Biochemist: The binder covers a surface of strands and neighboring helices on a Dabb family protein from Bacillaceae. It is a nanobody, and each chain is numbered sequentially.

Target: MVEHLTFINFGNEEIEDKKVDLIDKIKAFNNHIPGVIDAQAGENFKEGFDFGISIRFKDKKSFEEYIPHPKHQEVASLLREMEMSDFTVVDFEF

Starting nanobody: QVQLVESGGALVQPGGSLRLSCAASGFTFRYSEMRWYRQAPGKEREWVAGMLLEFDVTSYEDSVKGRFTISRDDARNTVYLQMNSLKPEDTAVYYCNVLNRGGYWGQGTQVTVSS

Structural biologist: Both the complexes and the binding outcomes we discuss are computed rather than measured. Each candidate carries replacements in the nanobody and is compared with the reference, the best design so far.

Biochemist: What does E33N in CDR1 do?

Structural biologist: Computed binding goes down sharply. Binder Glu33 lies against target Phe87 and Thr88, hydrogen bonding to the threonine's side chain and backbone. With asparagine, no reliable complex emerges. The shorter side chain may miss those bonds in this setting.

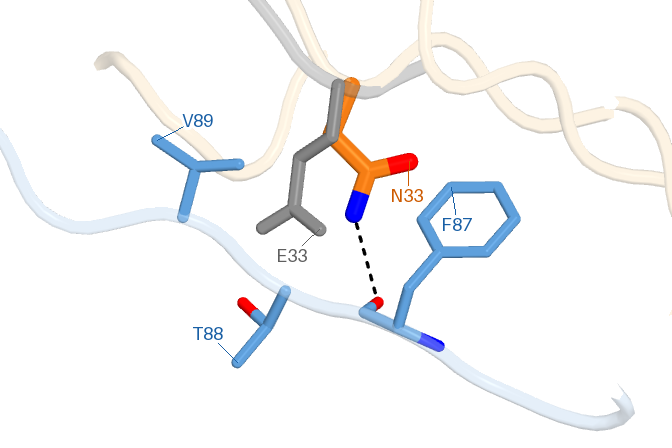
E33N near target Phe87, Thr88 and Val89, with the old side chain gray, the new one orange and target residues blue. Only one of the repeated predictions is pictured each time, with dashes for its possible hydrogen bonds; the description keeps to bonds found in a majority of the models.

Biochemist: And L53W+S59A in CDR2?

Structural biologist: The pair is predicted to be beneficial and becomes the reference. Binder Leu53 has no lasting contact, whereas tryptophan reaches target Ile67. Ala59 trades serine's hydrogen bond to the target Met84 backbone for packing against Met84, Ser85 and Phe87. Binder Tyr31 loses its contacts, but better nonpolar coverage plausibly compensates. Either replacement could be responsible.

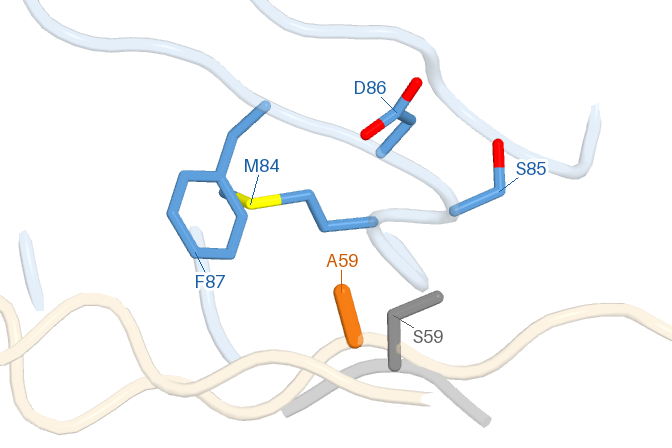
S59A beside target Met84, Ser85, Asp86 and Phe87.

Biochemist: How about E54H+V57Y, also in CDR2?

Structural biologist: It is far inferior by the score, with no dependable placement. In the reference, binder Glu54 hydrogen bonds to target His4, Tyr66 and His72, while Val57 rests on Leu79, Arg80 and Met84. Histidine may disrupt that polar network, or tyrosine may crowd the site.

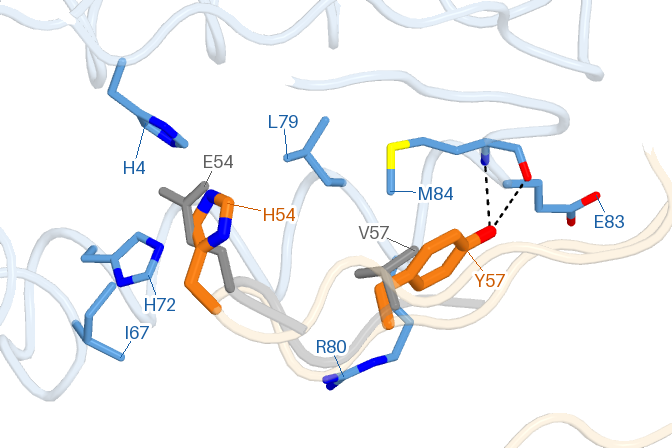
E54H+V57Y with target His4, His72, Leu79, Arg80 and Met84.

Biochemist: What about R35Y+V57A, spanning CDR1 and CDR2?

Structural biologist: Computed binding goes up, and both are kept. Binder Arg35 gives up a salt bridge to target Asp86 and a hydrogen bond to the Phe87 backbone; tyrosine leans on Phe87 instead. Ala57 only grazes target Arg80 and Met84. The salt bridge seems dispensable, though the two effects cannot be separated.

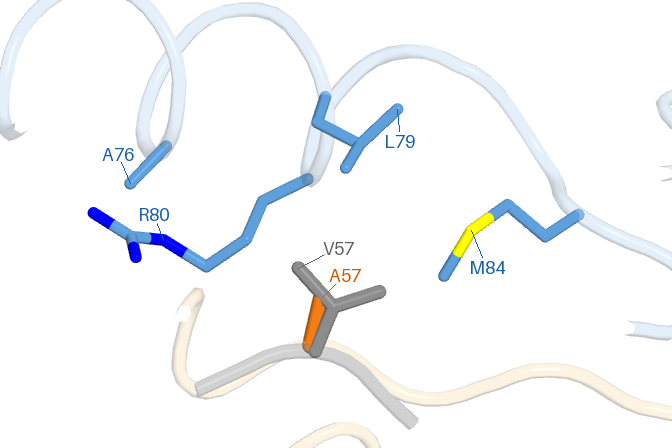
V57A near target Leu79, Arg80 and Met84.

Biochemist: What happens with G103N in CDR3?

Structural biologist: It is expected to hurt badly, and the binding arrangement becomes uncertain. Binder Gly103 has no persistent target contact, so contacts offer no explanation. The loop may need glycine's backbone freedom.

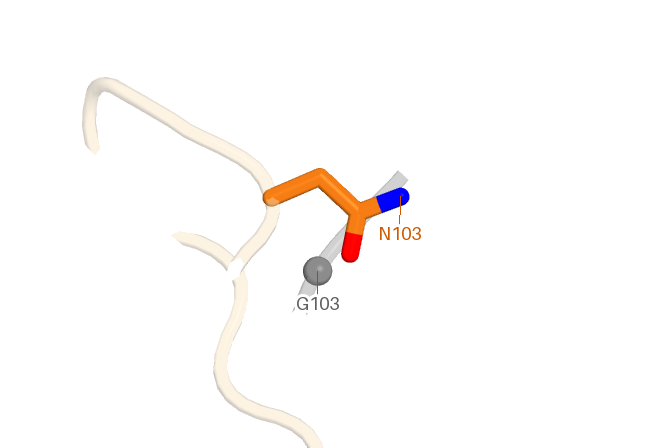
G103N, with no target residue close enough to draw.

Biochemist: And E33N+R101E, in CDR1 and CDR3?

Structural biologist: The prediction is strongly deleterious, without a settled complex. Binder Glu33 now sits against target Phe87 and Val89, and Arg101 merely brushes target Phe49. Either the shortening or the charge reversal could matter.

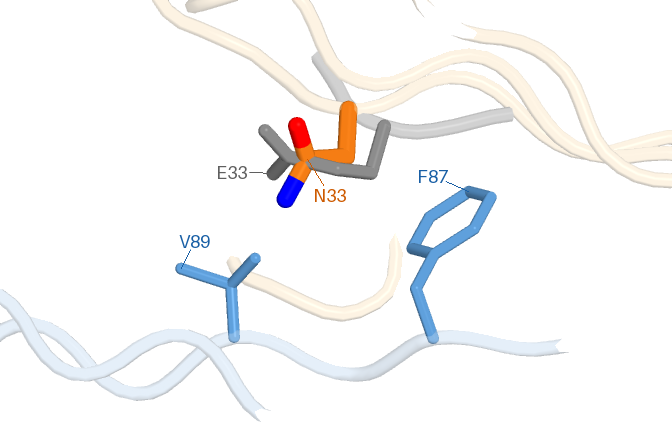
E33N beside target Phe87 and Val89.

Biochemist: Where does D56Q+N100L land?

Structural biologist: Far below the reference by the score, with no trustworthy docking. Binder Asp56 in CDR2 and Asn100 in CDR3 only skim target Arg80 and Thr88, respectively. Such light contacts explain little; loop shape might be involved.

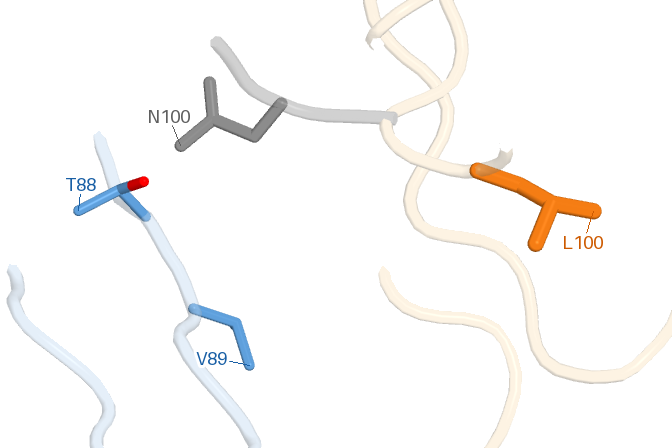
N100L overlaid on the reference pose, near target Thr88 and Val89.

Biochemist: How does E54Y+N100Q fare?

Structural biologist: Computed binding falls steeply, and the nanobody finds no definite position. Tyrosine puts a bulky, neutral ring where the binder's carboxylate meets target His4, Tyr66 and His72. That is a plausible cause, although lengthening binder Asn100 may contribute.

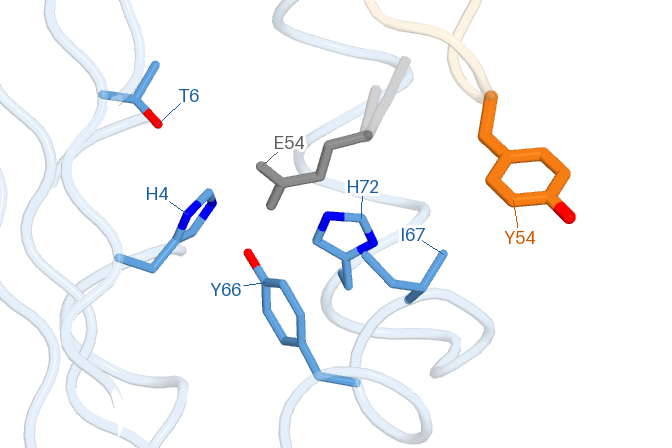
E54Y overlaid on the reference pose, among target His4, Tyr66, Ile67 and His72.

Biochemist: What of E33N+A59S?

Structural biologist: This candidate is expected to hurt greatly and yields no convincing complex. It shortens binder residue 33 beside target Phe87 and adds a hydroxyl where Ala59 fits against Met84, Ser85 and Phe87. Either might disturb the fit along that strand.

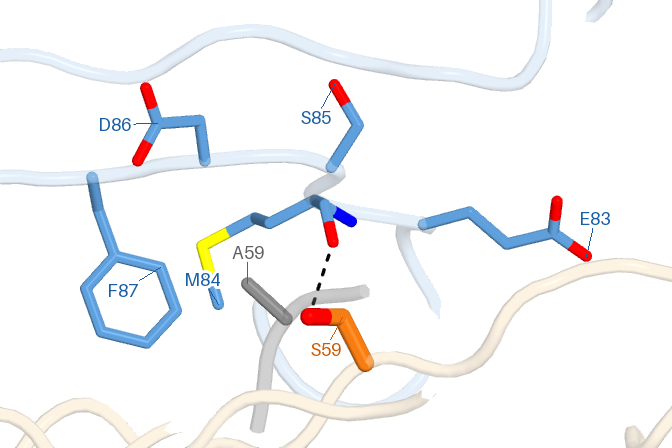
A59S near target Met84, Ser85 and Phe87.

Biochemist: And G102R in CDR3?

Structural biologist: It is predicted to be neutral, so the reference stands. Neither glycine nor arginine maintains contact with the target, which probably explains the tolerance.

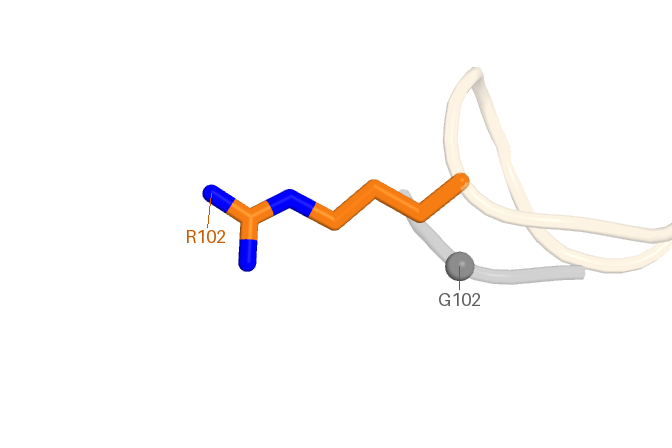
G102R, with no target residue within drawing range.

Biochemist: What does R30S+E33N do in CDR1?

Structural biologist: It is superior by the score and becomes the reference. Binder residue 30 has no stable target contact before or after, while Asn33 keeps target Phe87 and lets go of Val89. Contacts don't explain the gain. Given the earlier candidates with Asn33, its effect apparently depends on the surrounding sequence.

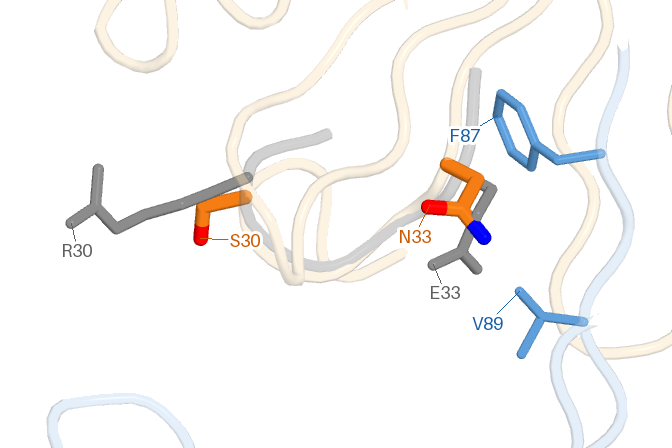
R30S+E33N with target Phe87 and Val89.

Biochemist: How about D56S+A59S in CDR2?

Structural biologist: Computed binding drops heavily. Binder residue 56 still just grazes target Arg80. Ser59 hydrogen bonds to the target Met84 backbone but loses alanine's packing on Ser85 and Phe87. In the binder framework, Trp47 leaves target Phe87 and Tyr60 loses its backbone hydrogen bond with Met84. The hydroxyl may displace better interactions, though Ser56 could share the blame.

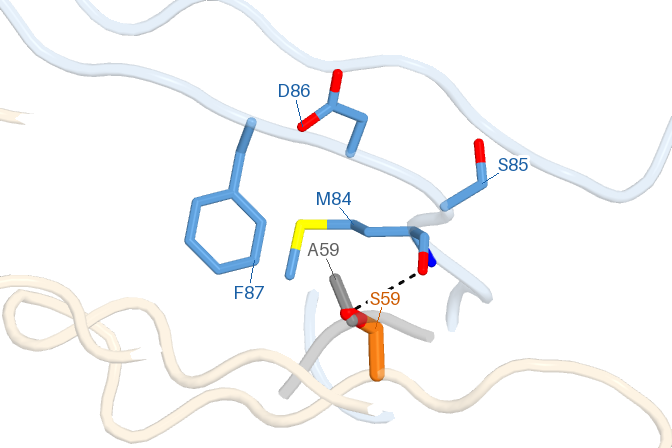
A59S against target Met84, Ser85, Asp86 and Phe87.

Biochemist: And L52V+E54N, in the same loop?

Structural biologist: The pair is predicted to be highly deleterious, leaving the complex ill defined. Binder Leu52 nestles against target Met84 and Phe87, and Glu54 bonds to the histidines and Tyr66. Both replacements are shorter and may not reach; asparagine also removes the charge.

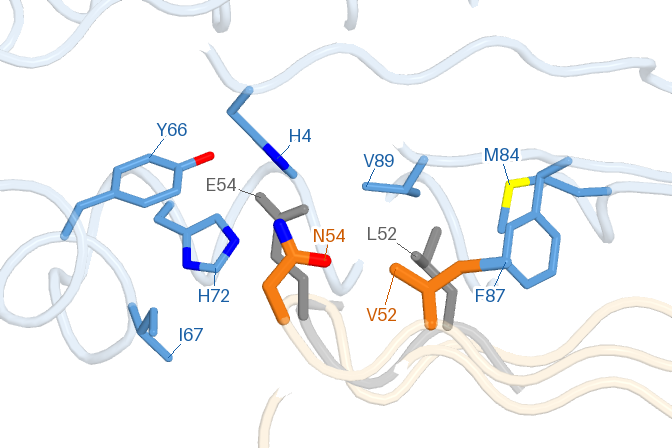
L52V+E54N with target His4, Tyr66, His72, Met84 and Phe87.

Biochemist: What comes of L99F in CDR3?

Structural biologist: Computed binding is essentially unchanged, and leucine stays. Neither side chain holds a contact in this comparison, so the ring seems to add nothing. The salt bridge from binder Lys65 to target Glu83 disappears without evident cost.

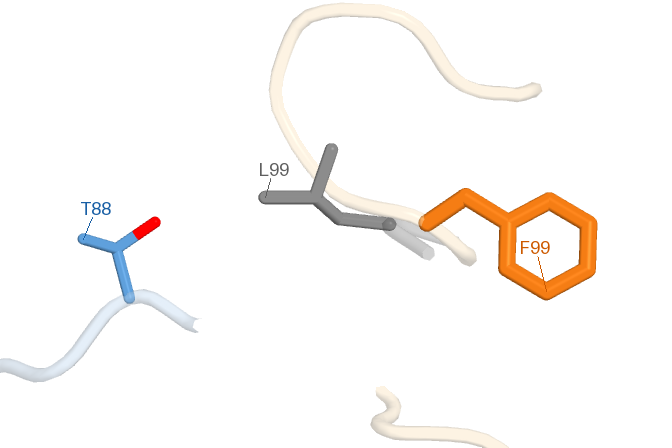
L99F near target Thr88.

Biochemist: What about L52K+F55N?

Structural biologist: It is expected to hurt severely, and no credible placement results. Lysine brings charge to nonpolar target Met84 and Phe87. Asparagine removes the ring that binder Phe55 lays across target His72, Val75, Ala76 and Leu79. Both plausibly sacrifice hydrophobic packing.

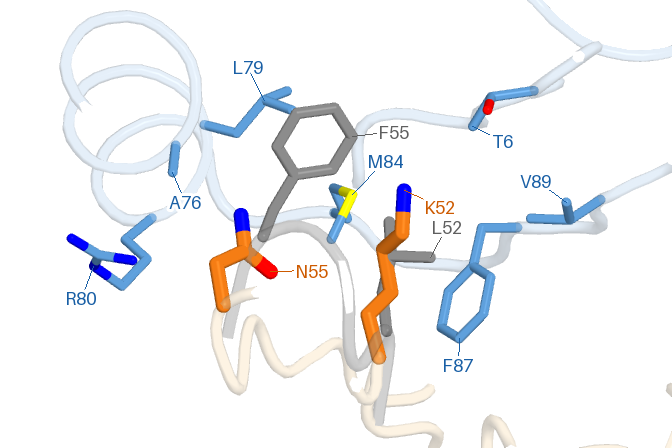
L52K+F55N overlaid on the reference pose, near target Ala76, Leu79, Met84 and Phe87.

Biochemist: And E54R+F55Y?

Structural biologist: By the score it is greatly inferior, again without a reliable complex. Arginine reverses the binder's charge at the target histidines, and tyrosine adds a hydroxyl at a largely nonpolar helix face. Either could be the problem.

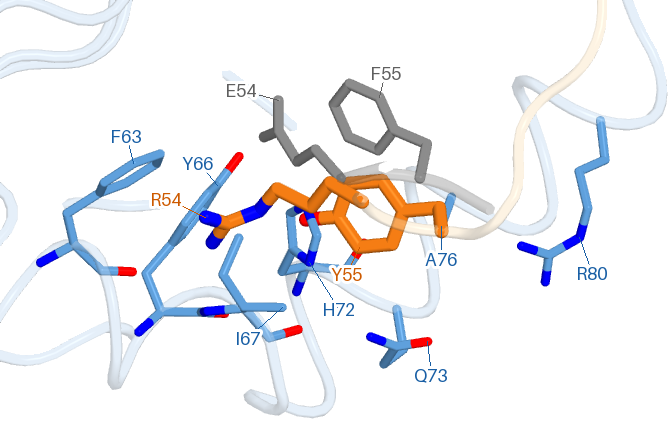
E54R+F55Y near target Tyr66, Ile67, His72 and Ala76.

Biochemist: How does Y35P in CDR1 compare?

Structural biologist: It is predicted to be beneficial and is carried forward. Proline gives up tyrosine's contact with target Phe87. Meanwhile binder Trp47 hydrogen bonds to the target Ser85 backbone, the Asp56 backbone bonds to Arg80, and Ala59 gains Asp86, although Glu54 loses its bond to His72. A smaller residue may let its neighbors settle against the target.

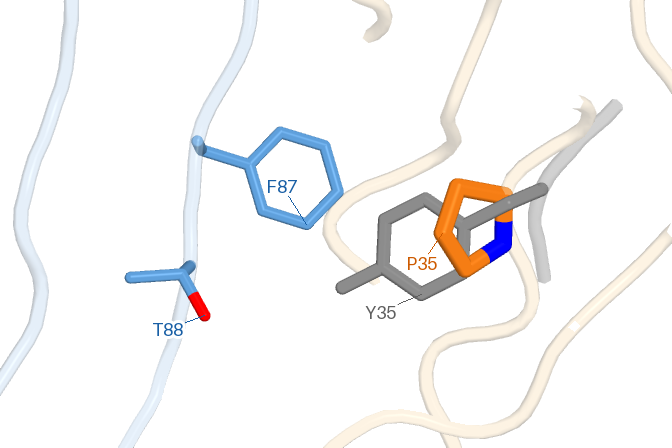
Y35P near target Phe87 and Thr88.

Biochemist: And G50D+D56E in CDR2?

Structural biologist: Computed binding goes down a long way. Binder Gly50 hardly meets target Phe87, whereas aspartate presses a charge against that ring. Glu56 loses the backbone hydrogen bond to target Arg80. Binder Asn33 and Trp47 also shed contacts with the strand, though Glu54 regains His72. Crowding at Phe87 is one possible cause.

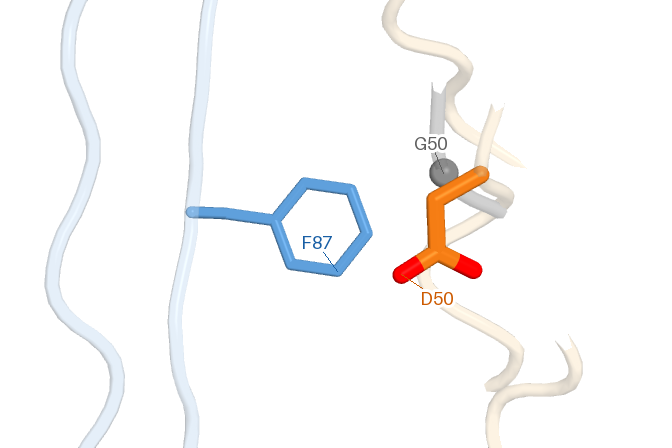
G50D beside target Phe87.

Biochemist: Which design is best overall?

Structural biologist: The Y35P candidate, which carries R30S+E33N+R35P+L53W+V57A+S59A relative to the start. Its predicted binding is far stronger, and its interface is modeled with confidence.

Its sequence: QVQLVESGGALVQPGGSLRLSCAASGFTFSYSNMPWYRQAPGKEREWVAGMLWEFDATAYEDSVKGRFTISRDDARNTVYLQMNSLKPEDTAVYYCNVLNRGGYWGQGTQVTVSS

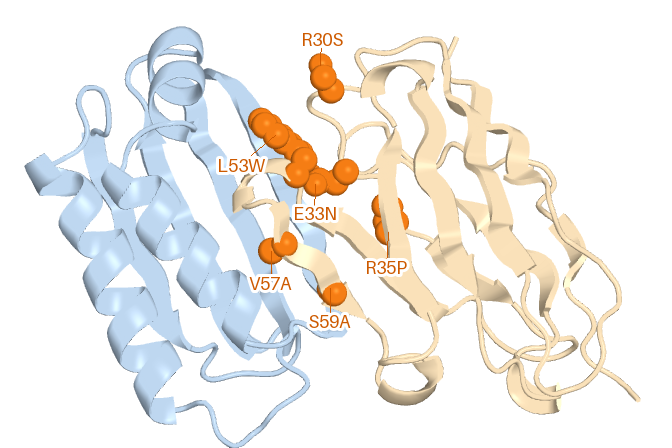
The whole final complex, with the target pale blue, the binder pale orange and side chains differing from the start as orange spheres.

Biochemist: What does this target want from a binder?

Structural biologist: The predictions favor an interface centered on CDR2. Along the target's helices, that means binder Trp53 against Phe63 and Ile67, and nonpolar Phe55 against His72, Val75, Ala76 and Leu79. Acidic Glu54 supplies hydrogen bonds to target His4 and Tyr66.

Around target Met84 and Phe87, they favor hydrophobic Leu52 and small Ala59 on the binder, supported by framework Trp47 and the Tyr60 backbone. Binder residues 35 and 57 can be small, and a salt bridge to target Asp86 appears unnecessary.

They disfavor replacing binder Leu52, Glu54, Phe55 or Asp56, restoring Ser59, or placing charge against target Phe87, though all of that rests on paired replacements. Binder Gly103 is best kept despite lacking contacts, and Asn33 is favored only in the candidates that also carry Ser30.